# Substitutions in a minibinder against a phage integrase domain

The target is a phage integrase N-terminal SAM-like domain-containing protein from Actinomycetes.

Target sequence: METILLAPSASLPVEDRLHLAIAAYLARYKDLSRKHAATDLRAFVSWCQERGLQPLQAQRPHIELYVRWMQEQARYKPSTVSRRLSVVIGFFRTCVIDGVLEHSPADYVRRPHVPPESPTLA

Starting binder: SRRARRKFRRLAREAGLSDDQFDAFLNAFPGLLDEVDVAPRLDRSDVDFVRRLARRGATREEVARALTRRFGRYGRRYVVPFFLFIFIHLRRNQ

All structures and effects on binding here are computed by a model rather than measured.

## Trial 1: F85->M

The starting binder is the first template, the design to beat. What does F85->M in its helix 6 do?

Result: The predicted effect is strongly negative. F85 rests against target L20, A23, A24 and A27, whereas the methionine variant cannot be placed reliably. This hydrophobic patch probably needs the broad, rigid ring.

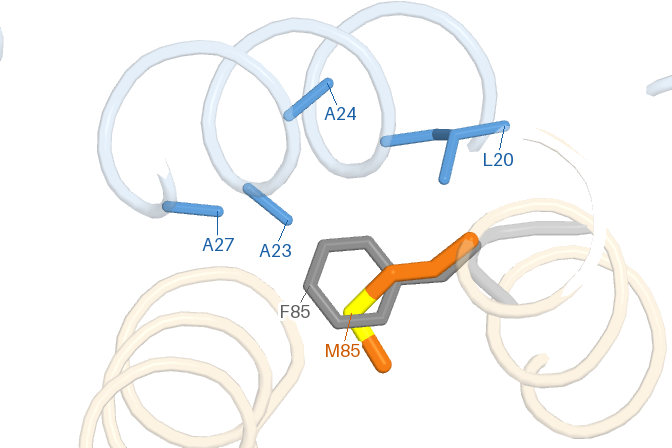
F85->M laid onto the earlier pose, with the old side chain gray, the new one orange and target L20, A23, A24 and A27 blue. Throughout, dashed lines are the polar contacts of just the one model drawn; some don't hold up in repeat predictions, and the text doesn't count them.

## Trial 2: T68->R

How does the binder fare with T68->R in helix 5?

Result: It is predicted to bind better, and becomes the template. Threonine only grazes target S11, while arginine lies against A10 and S11 and hydrogen-bonds to their backbone. The added reach apparently outweighs losses elsewhere, including binder D20's salt bridge to target R34.

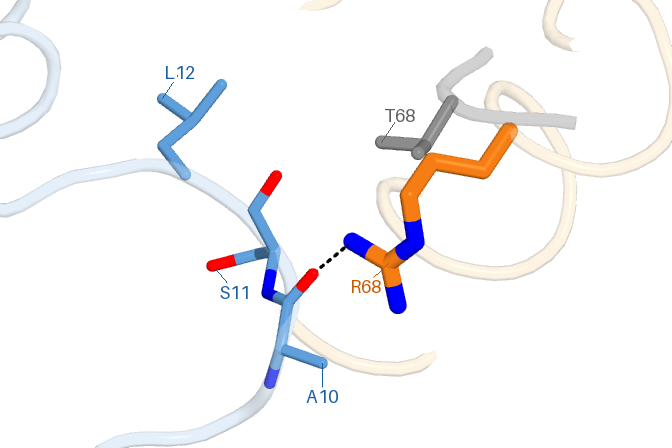
T68->R beside target A10, S11 and L12.

## Trial 3: L84->V

What follows from L84->V in binder helix 6?

Result: The substitution is expected to reduce affinity, so L84 stays. Leucine touches both L12 and L20 of the target, but valine keeps only L20 and seems too short to span the pair.

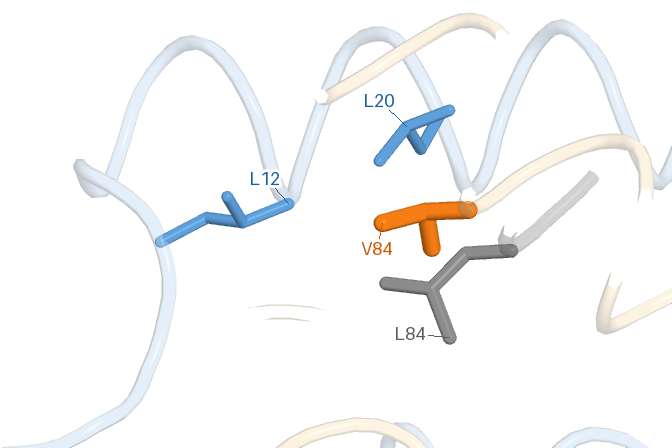
L84->V with target L12 and L20.

## Trial 4: D20->E

Does D20->E, lengthening an acid in binder helix 2, matter?

Result: The variant is predicted to bind far worse and is dropped. D20 makes a backbone hydrogen bond with target R34, despite lying near the like-charged target D31. Glutamate finds no lasting contact and the binder shifts, suggesting that matching the charge is not enough.

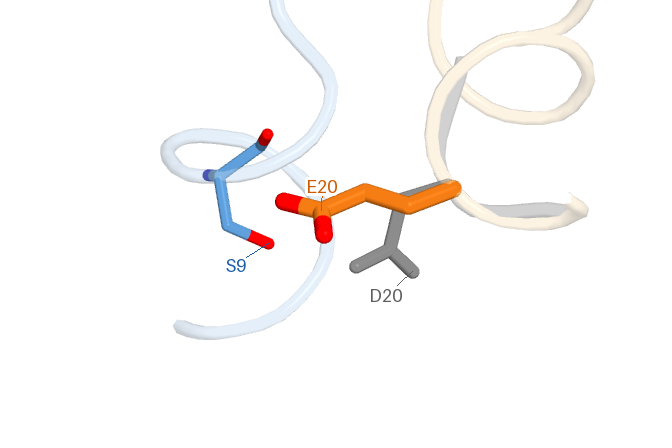
D20->E with target S9, the old binder laid onto the new pose.

## Trial 5: R92->Q

What is the effect of R92->Q in binder helix 6?

Result: It is predicted to weaken binding greatly, so R92 remains. Although close to the positive target R28, arginine forms a salt bridge with target D98, touches target A24 and hydrogen-bonds to its backbone. Glutamine offers only a hydrogen bond to D98, so charge and reach both probably count.

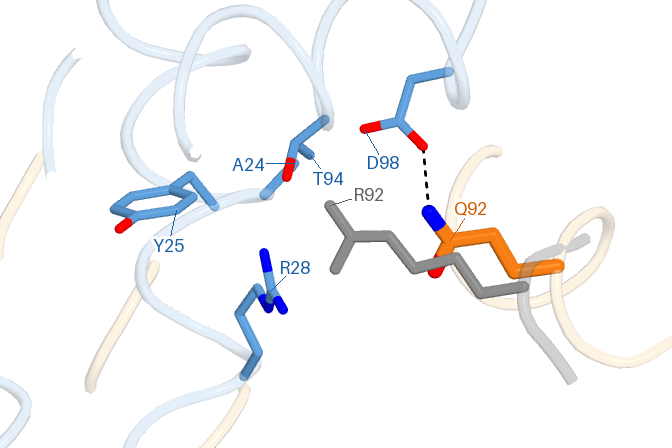
R92->Q among target A24, R28 and D98.

## Trial 6: R92->F

How does an aromatic ring, R92->F, compare at the same binder position?

Result: This variant is far inferior by the computed score and is set aside. It has no trustworthy pose to inspect, but phenylalanine cannot supply arginine's salt bridge or hydrogen bond.

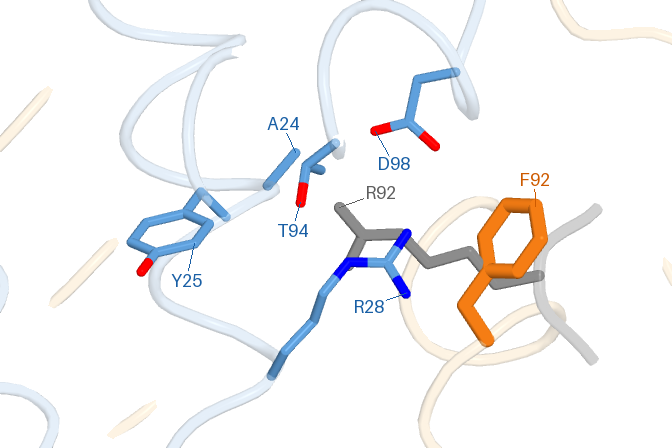
R92->F with target A24, R28 and D98.

## Trial 7: F25->Y

What comes of adding a hydroxyl through F25->Y in binder helix 2?

Result: The predicted effect is negative, and F25 is kept. Phenylalanine brushes target L20 and A23, and tyrosine only A23. Contacts also disappear elsewhere, including binder P81 with target L12, so the cost may be indirect.

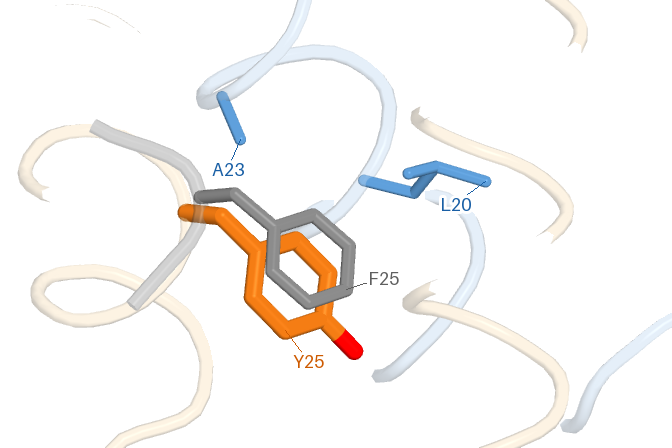
F25->Y near target L20 and A23.

## Trial 8: V80->Y

How does V80->Y in binder helix 6 turn out?

Result: Predicted binding is about the same, and the template stands. Valine hardly reaches target L12, whereas tyrosine leans on it and hydrogen-bonds to the backbone of target P8. However, binder L84 loses target L12 and binder I88 loses target L20, so gains and losses may cancel.

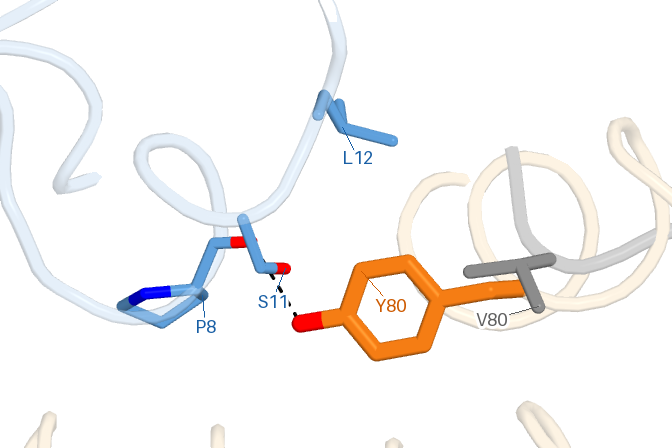
V80->Y beside target P8, S11 and L12.

## Trial 9: F85->L

What happens with F85->L in binder helix 6?

Result: It is expected to reduce affinity sharply, so F85 stays. Leucine holds target L20 but loses A23, A24 and A27, and the binder sits differently. As with methionine, hydrophobicity alone appears unable to replace the ring.

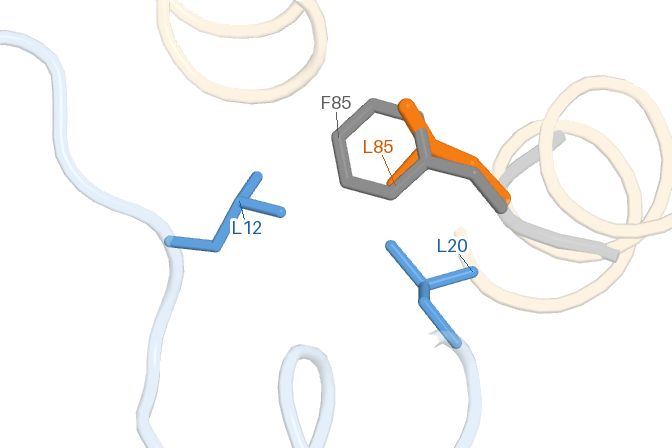
F85->L with target L12 and L20, the old binder laid onto the new pose.

## Trial 10: A24->W

What does A24->W in binder helix 2 do?

Result: The design is predicted to bind much worse and is discarded. Alanine sits against target A27, while the tryptophan variant yields no dependable pose. The indole may be too bulky for the space.

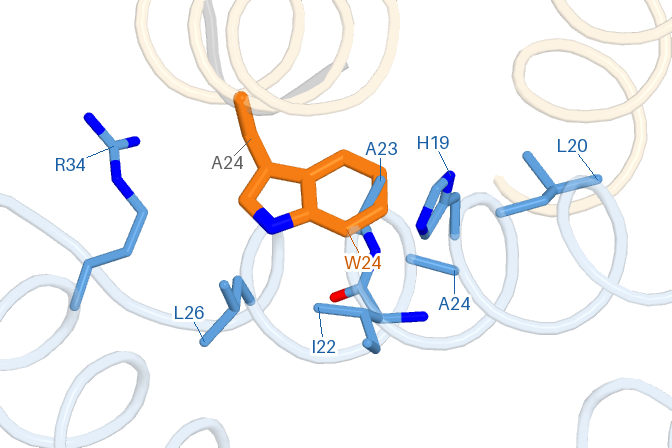
A24->W laid onto the earlier pose, near target A23, L26 and R34.

## Trial 11: A24->V

How does A24->V fare at that binder position?

Result: It is predicted to strengthen binding greatly, and joins R68 in the template. Valine trades alanine's contact with target A27 for A23, L26 and R34, and binder D20 regains its salt bridge to R34. A compact branched group seems to fill a space that tryptophan would overcrowd.

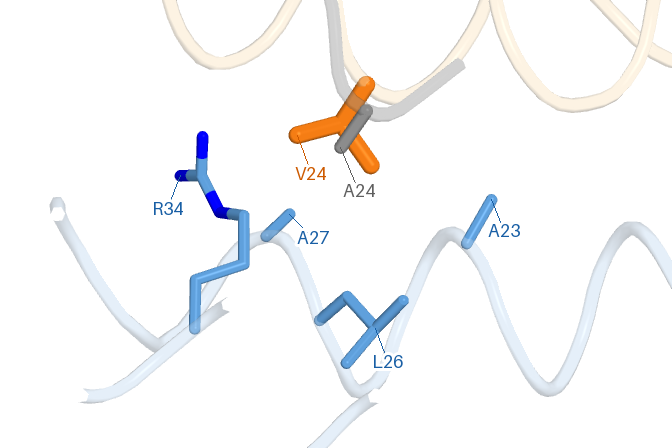
A24->V among target A23, L26, A27 and R34.

## Trial 12: H89->M

Does H89->M in binder helix 6 make a difference?

Result: The predicted effect is roughly neutral, so H89 stays. Histidine has no stable target partner, while methionine reaches target A24 and A27. Binder F85 loses those same residues, suggesting that contact is merely redistributed.

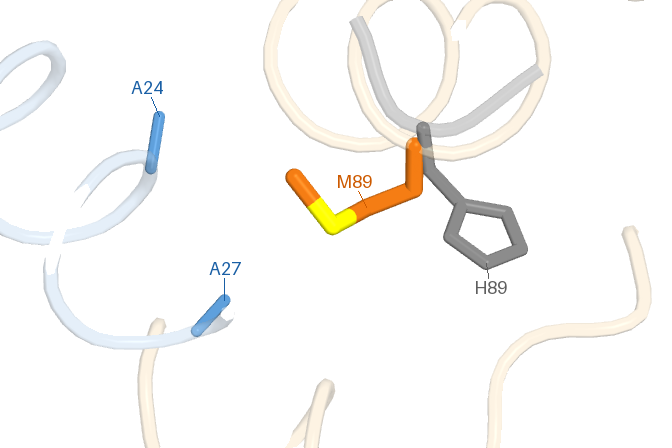
H89->M beside target A24 and A27.

## Trial 13: E61->L

What follows when E61->L removes a charge from binder helix 5?

Result: Expected affinity is essentially unchanged, as is the template. Glutamate makes no persistent target contact in this template, and leucine only skims target A7, probably too lightly to matter.

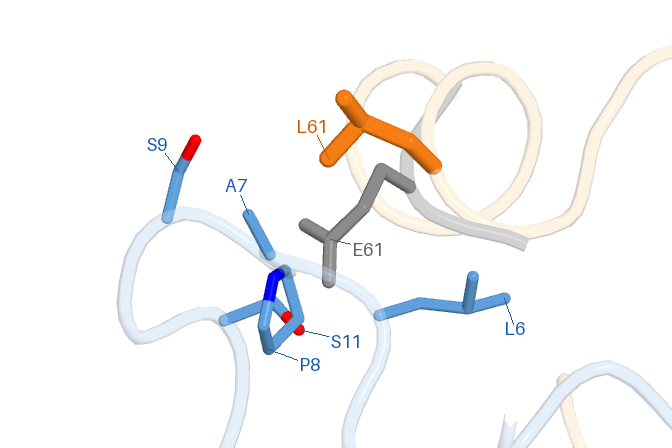
E61->L near target L6, A7, P8, S9 and S11.

## Trial 14: R92->F

How does R92->F fare now that the binder carries V24?

Result: It is predicted to bind worse than the template and is not kept. The ring lies against target R28 but gives up the salt bridge to D98 and the hydrogen bond to the target's A24 backbone. V24 may soften the penalty seen in trial 6.

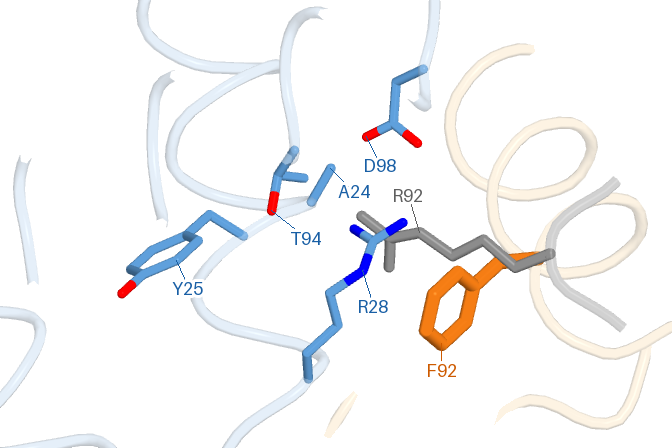
R92->F among target A24, R28 and D98.

## Trial 15: R60->Q

What is the effect of R60->Q in binder helix 5?

Result: The substitution is expected to enhance affinity, and enters the template. Both side chains hydrogen-bond to the backbone of target D98, so their own contacts do not explain the gain. Binder I88 recovers its contact with target L20, which may contribute.

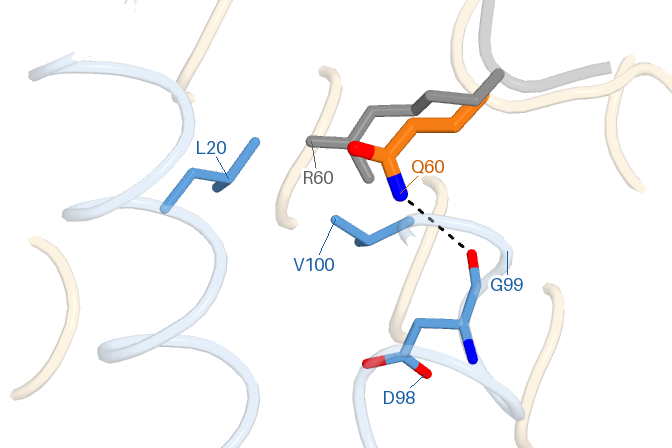
R60->Q with target L20, D98, G99 and V100.

## Trial 16: R77->K

Does R77->K, exchanging basic residues in a binder loop, matter?

Result: Predicted binding stays about level, and R77 is retained. Arginine forms a salt bridge with target D16, which lysine scarcely touches, so that bridge appears to add little.

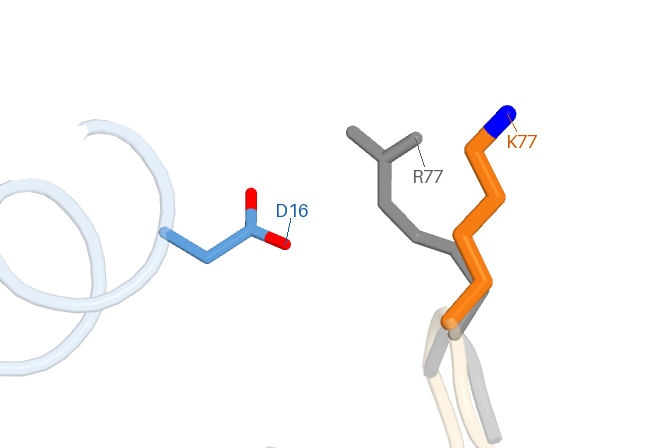
R77->K beside target D16.

## Trial 17: D20->E

What does D20->E do in a binder carrying V24 and Q60?

Result: The predicted effect is strongly negative, so D20 stays. Aspartate forms a salt bridge with target R34, whereas glutamate makes only glancing contact with target L32 and K35. Together with trial 4, this suggests that the shorter acid suits the local geometry.

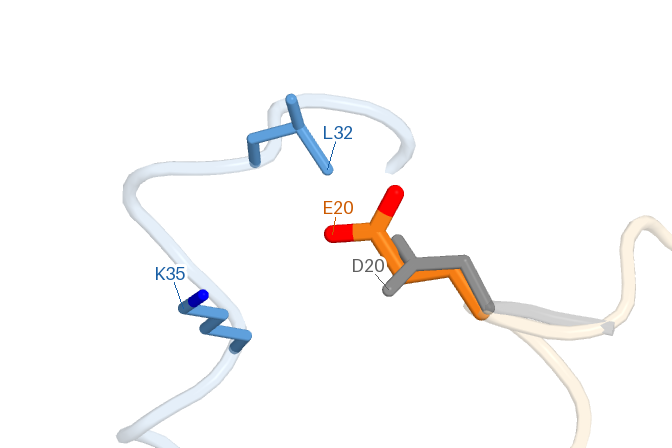
D20->E with target L32 and K35, the old binder laid onto the new pose.

## The final design: A24->V + R60->Q + T68->R

The best design carries these three substitutions and is predicted to bind far better than the start, with a confidently modelled interface.

Final sequence: SRRARRKFRRLAREAGLSDDQFDVFLNAFPGLLDEVDVAPRLDRSDVDFVRRLARRGATQEEVARALRRRFGRYGRRYVVPFFLFIFIHLRRNQ

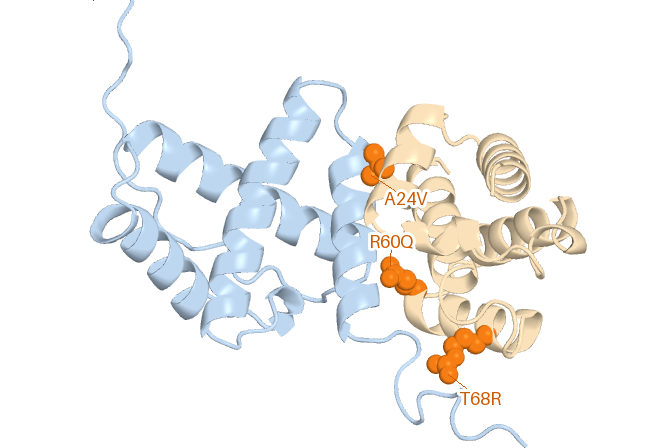
The final complex, with the target pale blue, the binder pale orange and the side chains from A24->V + R60->Q + T68->R as orange spheres.

## What this target wants from a binder

The predictions favor hydrophobic cover for the target's helical face from L20 to A27 and its loop residue L12. On the binder, that means phenylalanine at 85, leucine's reach at 84 and a compact valine at 24, supported by F29, P81 and I88, which are untested.

Around this core they favor specific polar groups: binder D20 paired with target R34, binder R92 with target D98, and binder R68 reaching the backbone of target S11. Glutamine is preferred to arginine at binder position 60.

They argue against methionine or leucine at binder position 85, valine at 84, tryptophan at 24, tyrosine at 25, glutamate at 20, and glutamine or phenylalanine at 92. The substitutions tried at 61 and 77 are tolerated, while new contacts that come with the loss of existing ones, as at 80 and 89, bring no predicted gain.